Q: How does a nanobody grip a site made mostly of loops, where exposed leucines and prolines lie among charged side chains and backbone groups that need water or another polar partner? The target is bleomycin resistance protein: MPADDFFIDGGVAPMIPEFFVLDFKTSYKFWTEILDFKVVFEREGYAYLRRGTVEFMIAQAHRHWATGPFDLPLGRGINFQIFVDDPDALAKKLVESGYPLFDDVKETWPTSGGVARGYRQFLVQGPEGYLLRFAKKLGVRPAEKDTAPPPASEDVTVPDKV

The starting nanobody is: QVQLVESGGGLVQAGGSLRLSCAASRRSSGSATMAWFRQAPGKEREFVAKIWIFLGITTYGDSVKGRFTISRDNAEYLVYLQMDSLKPEDTAVYYCAAARPIAFENSPEEFDYWGQGTQVTVSS

A model of the two together, with the target as the first chain:
């Protein structure tokens, strides 16, 4: 009985987001062909994906666990940071495939507690608008003082009232 | 940067139809959302329609729902606005706009690139 394969199959990540997608064929191509995720298993309208130690699921949107209407962009108010070895190559592949970047590739060294931590990263939205942040860790160095955080979007507003 | 050029404007009688086109630069691609806005004299720009180009999902302003259709061609360099059942109130300069990321709202501030506009005049 292979019942335990879902829960104790080696390499299952402790957190596995499931993205509801609006056009499975388009999103399948995005995740597997452009982002190079491997398909661990799949069925009609569903795929379990892995890239190194990162695991995600994509599923054609359905009502069962929907928390509201699927008005674009999906995934509002969150982003998914994904560590990769070569963010520049992945960013180039995305742009060449027709996916403009949300933020261009940049190197940043935010500071906290006397330490600066380096990232080389970019951000991109998938077909449904889920915000992905692909980053390479560049290491740690001493910081002279905590710096102001990177500019927050001045366009971010908190809704007044419901 | 994306350059946008509108065409297809003109004079048409009420009840008629008109099709606007928006050509994006051939270097393409920094744009995830394309939209049409319009501005009548003395008024602010009004949202007409937008399309999320990867999925072809469309959104319409209330005043044009059921009469206007936004679409794109297969090459994704052209976006169209088919305007049917035109009314004198539709008289305006129509602008094509583009946003590099997906546009969250239907406001002009969400759009990074703008065309020069094309005049549409609907006579009674």
């Amino acid at each position: 009985m292979p019942a335990d394969d879902f829960f104790i199959d080696g390499g299952v990540a402790p957190m596995i987001p499931e993205f509801f997608v609006l056009d499975f064929k388009t999103s399948y191509k995005f995740w597997t062909e452009i982002l190079d995720f491997k398909v661990v298993f799949e069925r009609e309208g569903y795929a379990y994906l892995r890239r190194g130690t990162v695991e995600f699921m994509i599923a054609q949107a359905h009502r069962h666990w929907a928390t509201g209407p699927f008005d674009l962009p999906l995934g509002r108010g969150i982003n998914f940071q994904i560590f990769v070895d070569d963010p520049d190559a992945l960013a180039k592949k995305l742009v060449e495939s027709g996916y403009p970047l949300f933020d261009d590739v940049k190197e940043t060294w935010p500071t906290s507690g006397g330490v600066a931590r380096g990232y080389r990263q970019f951000l991109v939205q998938g077909p449904e608008g889920y915000l992905l942040r692909f980053a390479k860790k560049l290491g740690v160095r001493p910081a002279e003082k905590d710096t102001a955080p990177p500019p927050a979007s001045e366009d971010v507003t908190v809704p007044d009232k419901v | 940067q994306v350059q946008l050029v509108e065409s297809g404007g003109g004079l048409v009688q009420a009840g008629g139809s008109l099709r606007l086109s928006c050509a994006a630069s051939r270097r393409s691609s920094g744009s995830a959302t394309m939209a049409w806005f319009r501005q009548a004299p003395g008024k602010e720009r009004e949202f007409v329609a937008k399309i999320w180009i990867f999925l072809g999902i469309t959104t319409y302003g209330d005043s044009v729902k059921g009469r206007f259709t936004i679409s794109r061609d297969n090459a994704e360099y052209l976006v169209y606005l088919q305007m049917d059942s035109l009314k004198p109130e539709d008289t305006a300069v129509y602008y094509c706009a583009a946003a590099r990321p997906i546009a969250f709202e239907n406001s002009p501030e969400e759009f990074d690139y703008w065309g020069q506009g094309t005049q549409v005049t609907v006579s009674s």

A: It has to cover the greasy patches without stranding the polar groups. All structures and binding effects here come from computation, not from experiment. Residues are numbered sequentially along each chain, not by an antibody scheme.

Q: The first round changes leucine 55 to threonine in CDR2 and proline 101 to glutamate in CDR3. What happens?

A: The predicted effect is negative, so the starting design remains the baseline. Leu55 packs against the target's Leu22, Thr26, Pro127 and Glu128, and Pro101 against the target's Phe102. The variant has no reliable pose. Both substitutions make a nonpolar contact more polar, but their effects cannot be separated.

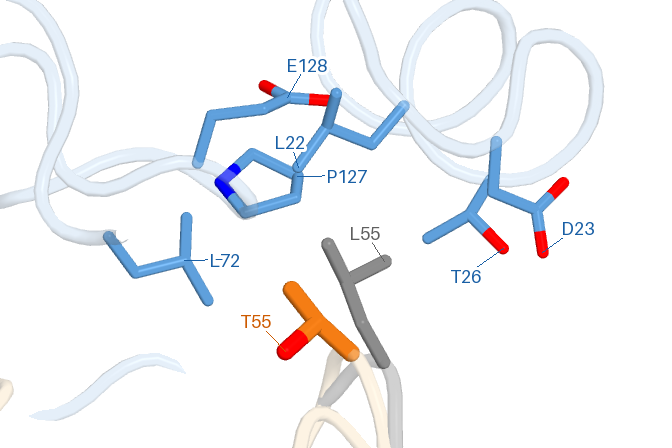
Leucine 55 to threonine, overlaid on the earlier pose near target Leu22, Thr26, Pro127 and Glu128, with the old side chain gray, the new one orange and target residues blue. The close-ups each come from a single predicted structure, whose polar contacts are dashed; the text counts only contacts that most of the models share.

Q: What about tryptophan 52 to tyrosine, in CDR2?

A: Predicted affinity rises sharply, and this becomes the baseline. Trp52 lies against the target's Leu72 and Pro127 and hydrogen-bonds to the Pro127 backbone, while Tyr52 keeps only the Leu72 packing. Those contacts do not explain the gain, though the smaller ring may fit more easily.

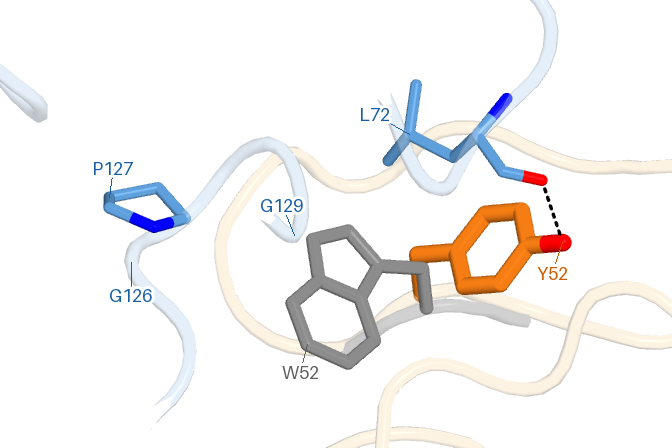
Tryptophan 52 to tyrosine, beside target Leu72 and Pro127.

Q: And tyrosine 52 to glycine?

A: It is strongly disfavored by the calculation. The ring that covers the target's Leu72 is gone, and no dependable pose emerges. Glycine probably leaves a gap and may also loosen the loop.

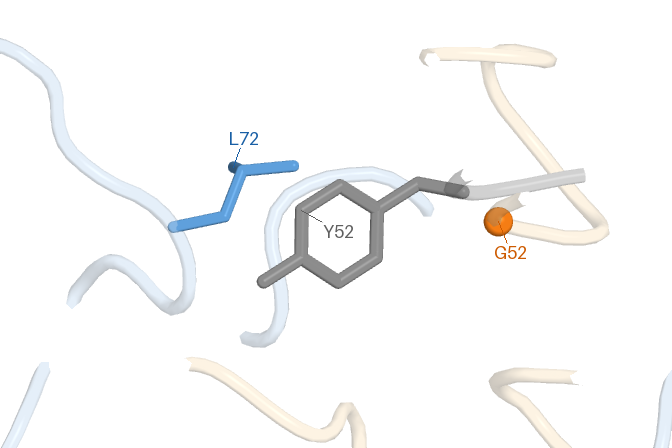
Tyrosine 52 to glycine, beside target Leu72.

Q: Suppose we change tyrosine 52 to leucine and, in CDR3, isoleucine 102 to serine?

A: The pair is predicted to be very damaging. In the baseline both residues touch the target's Leu72, and Ile102 also meets Pro73 and makes a backbone hydrogen bond to Gln125. The variant cannot be placed with confidence. Reduced cover over that nonpolar patch is a plausible cause, though either substitution could be responsible.

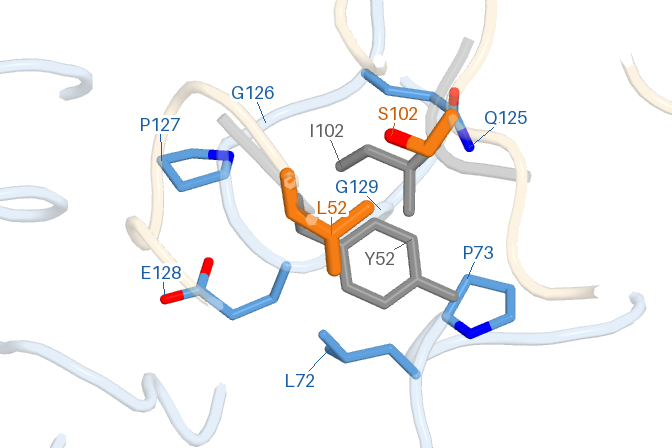
Tyrosine 52 to leucine and isoleucine 102 to serine, near target Leu72, Pro73 and Gln125.

Q: How do glycine 30 to asparagine in CDR1 and phenylalanine 104 to tyrosine in CDR3 fare together?

A: They are expected to enhance affinity, and both enter the baseline. Asn30 only grazes the target's Pro100, as glycine does. Phe104 rests on the target's Pro73, while Tyr104 reaches Arg76 as well. A hydroxyl-bearing ring may suit that partly polar spot, but neither substitution can take the credit alone.

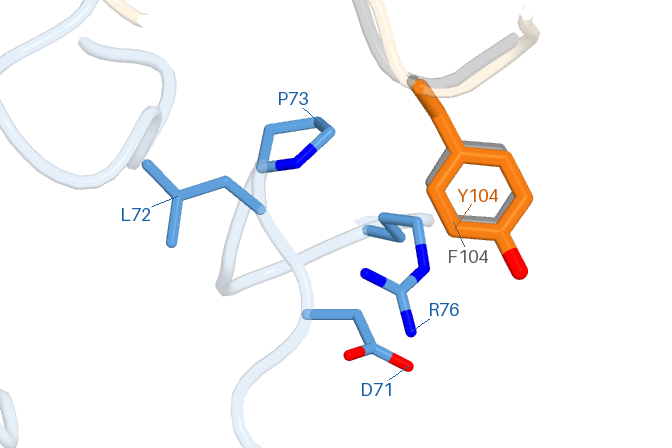
Phenylalanine 104 to tyrosine, beside target Pro73 and Arg76.

Q: What follows from tyrosine 52 to tryptophan with tyrosine 104 to phenylalanine?

A: Predicted affinity falls steeply. In the current baseline, Tyr52 both packs on the target's Leu72 and hydrogen-bonds to its backbone. Trp52 touches Leu72 and Pro73 but lacks that bond, and the binder's Ile102 loses its packing on both residues. Phe104 keeps the target's Pro73 and Arg76, so the visible disruption centers on Leu72, although this round isolates neither substitution.

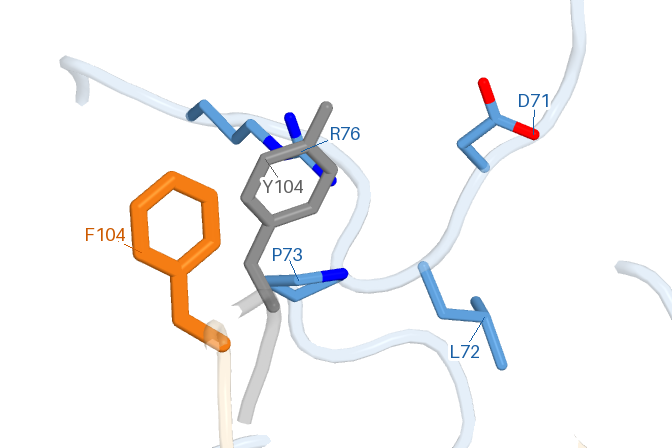
Tyrosine 104 to phenylalanine, beside target Pro73 and Arg76.

Q: What does serine 31 to alanine do in CDR1?

A: It is predicted to be tolerated, with no real gain, so serine stays. Either residue just brushes the target's Pro100, suggesting that the hydroxyl does little at the interface.

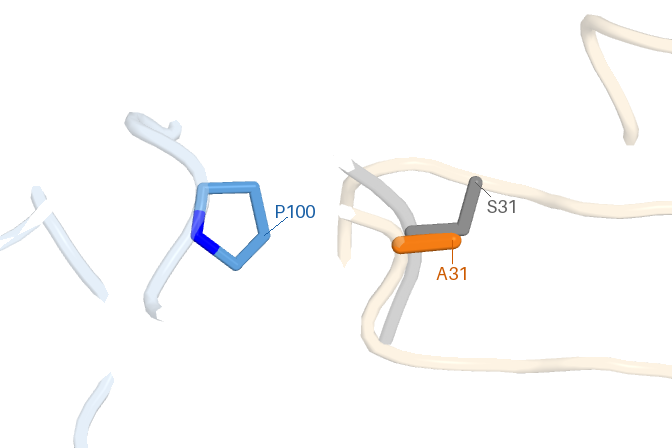
Serine 31 to alanine, near target Pro100.

Q: And isoleucine 102 to phenylalanine?

A: The predicted effect is neutral, and isoleucine is retained. The ring preserves the packing on the target's Leu72 and Pro73 and the backbone bond to Gln125, and adds packing against Gln125, Pro127, Glu128 and Gly129. Much of that extra surface is polar, which may be why covering it brings no benefit.

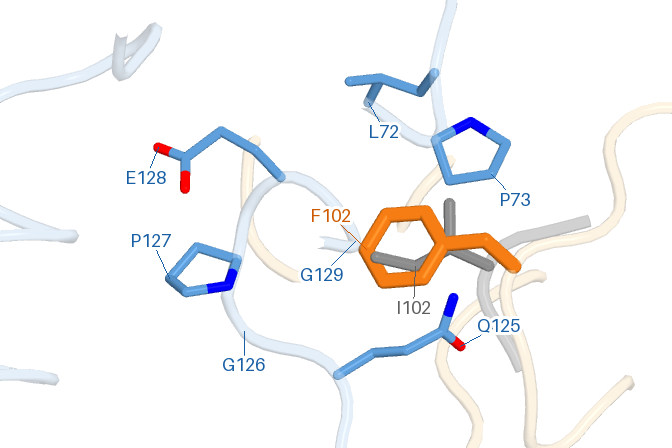
Isoleucine 102 to phenylalanine, among target Leu72, Pro73, Gln125 and Pro127 to Gly129.

Q: Back in CDR2, what about phenylalanine 54 to leucine?

A: Predicted affinity holds about level, and the baseline stands. Phe54 spreads across the target's Gly98, Tyr99, Pro100 and Pro127, whereas leucine touches only Tyr99. A nonpolar contact with Tyr99 may supply most of what this position offers.

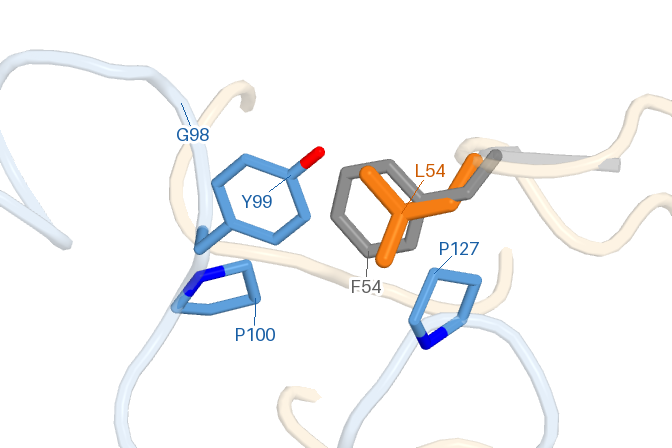
Phenylalanine 54 to leucine, beside target Gly98, Tyr99, Pro100 and Pro127.

Q: How does asparagine 30 to phenylalanine compare?

A: The calculation has no clear preference, so asparagine remains. Both side chains skim the target's Pro100, and the larger ring finds no new partner, as might be expected at the rim of an interface.

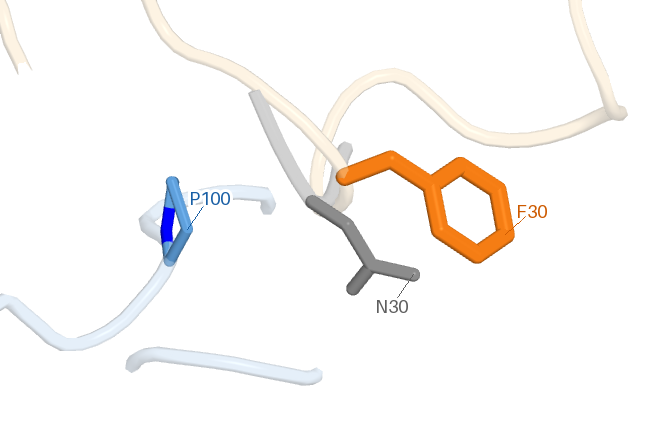
Asparagine 30 to phenylalanine, near target Pro100.

Q: What happens with asparagine 30 to isoleucine plus tyrosine 104 to aspartate?

A: This is expected to reduce affinity greatly. Asn30 has little contact to lose, while Tyr104 lies on the target's Pro73 and Arg76. The variant yields no trustworthy pose, so there is no sign of aspartate pairing with that arginine. Losing the ring seems the likelier cause, since position 30 accepts phenylalanine, but isoleucine there is not cleared.

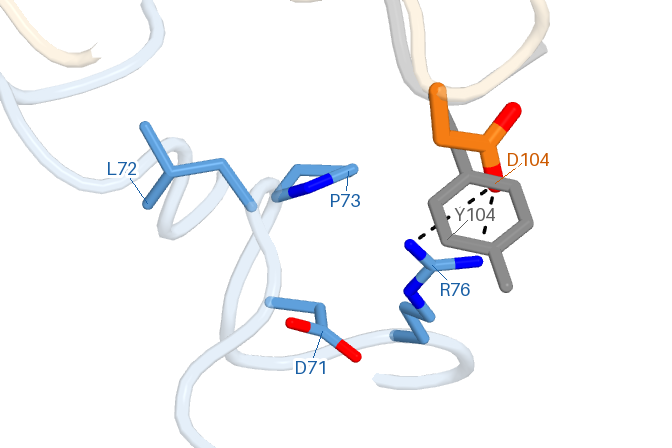
Tyrosine 104 to aspartate, beside target Pro73 and Arg76.

Q: And tyrosine 52 to tryptophan by itself?

A: The predicted effect is strongly negative. Tryptophan still packs on the target's Leu72 but gives up the hydrogen bond to its backbone. This substitution could therefore account for the earlier loss when paired with Phe104. Tyrosine's size and hydroxyl probably both help, although its first advantage appears without that bond.

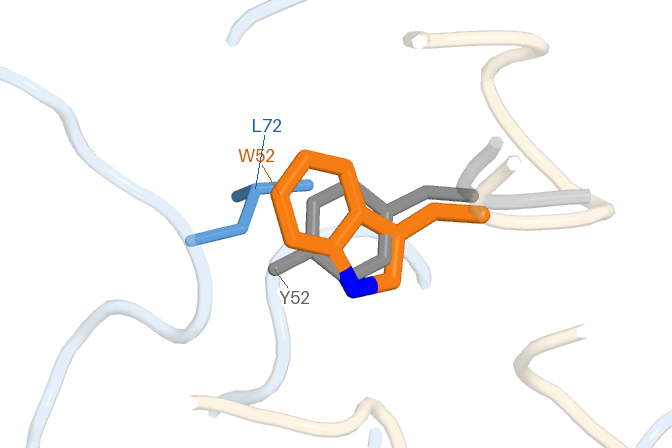
Tyrosine 52 to tryptophan, beside target Leu72.

Q: What comes of proline 101 to histidine?

A: It is predicted to be advantageous and joins the baseline. Like proline, His101 packs against the target's Phe102, and elsewhere the binder's Asn30 gains contact with the target's Tyr99. The imidazole may pair better with the phenyl ring, or removing proline may let the loops settle differently. The contacts do not decide between these.

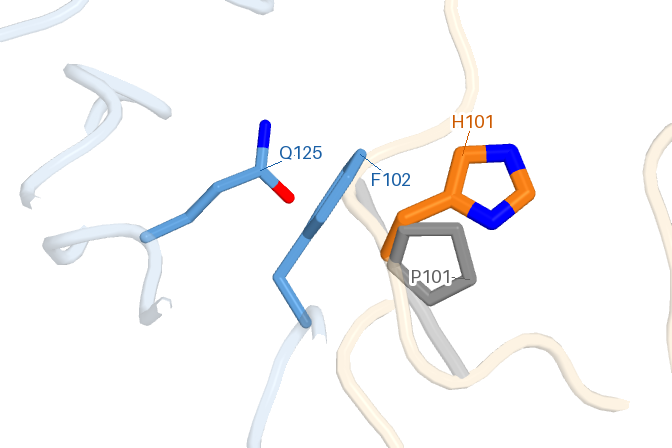
Proline 101 to histidine, near target Phe102 and Gln125.

Q: With His101 in place, what does isoleucine 102 to phenylalanine do?

A: Predicted affinity is again essentially unchanged, and isoleucine stays. Ile102 now touches the target's Glu128 as well as Leu72 and Pro73. Phenylalanine keeps these and the backbone bond to Gln125 and adds packing on Gln125, Pro127 and Gly129, while the binder's Phe54 loses the target's Gly98. The added bulk seems to fit without helping.

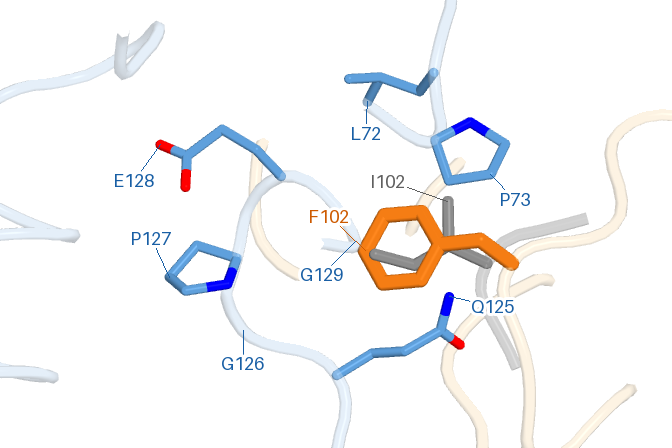
Isoleucine 102 to phenylalanine, among target Leu72, Pro73, Gln125 and Pro127 to Gly129.

Q: And isoleucine 102 to valine?

A: Valine is predicted to be tolerated but no better, so it is not adopted. It loses the target's Glu128, picks up packing on Gln125 and Gly129, and retains Leu72, Pro73 and the backbone bond to Gln125. Those retained contacts, shared by isoleucine, phenylalanine and valine, may be the ones that count.

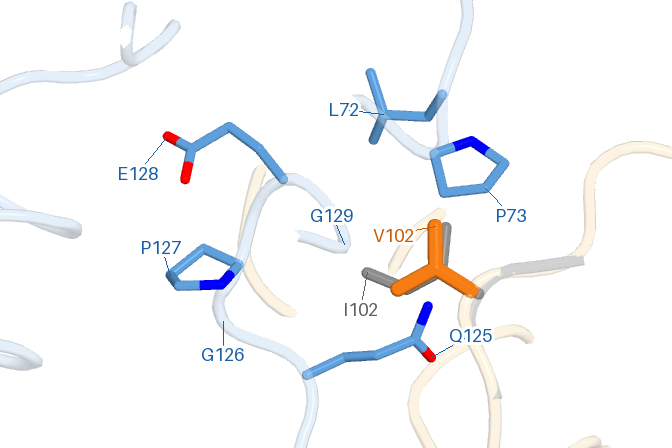
Isoleucine 102 to valine, among target Leu72, Pro73, Gln125, Glu128 and Gly129.

Q: Which design comes out best overall?

A: The one carrying Asn30, Tyr52, His101 and Tyr104, which the calculation favors far above the start and places with confidence. In this complex, Asn30 hydrogen-bonds to the backbone of the target's Val95 and packs along Gly98 to Pro100. Its sequence is: QVQLVESGGGLVQAGGSLRLSCAASRRSSNSATMAWFRQAPGKEREFVAKIYIFLGITTYGDSVKGRFTISRDNAEYLVYLQMDSLKPEDTAVYYCAAARHIAYENSPEEFDYWGQGTQVTVSS

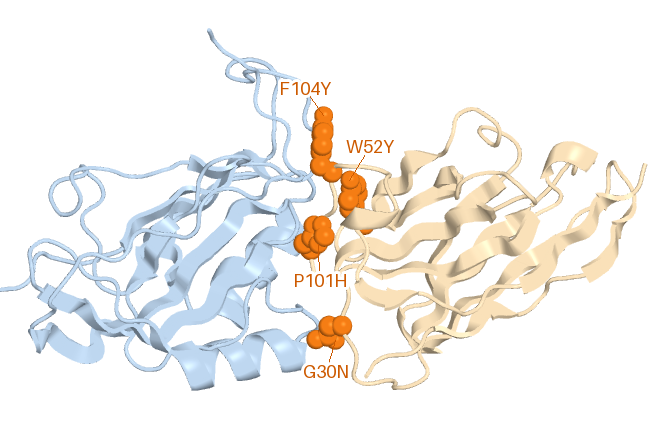
The whole final complex, with the target pale blue, the binder pale orange and side chains that differ from the start as orange spheres.

Q: So what does this target want from a binder?

A: The predictions favor close cover of the target's Leu72 and Pro73. The clearest preference is tyrosine at binder position 52, packing on Leu72 and bonding to its backbone. Beside it, position 102 accepts nonpolar side chains of varied size, and the best design has tyrosine at 104, over the target's Pro73 and Arg76. Histidine is preferred to proline at 101, against the target's Phe102. Position 54 takes phenylalanine or leucine, while 30 and 31 appear forgiving.

The binder's Leu55 and Ile57 add nonpolar packing, and its Arg100 forms a salt bridge with the target's Asp104 and a hydrogen bond to the Leu101 backbone, though none of the three is varied alone.

The predictions argue against tryptophan or glycine at 52. They also disfavor the variants carrying Thr55 with Glu101, Leu52 with Ser102, or Ile30 with Asp104, which suggests caution about putting small polar or acidic residues where the binder covers nonpolar surface.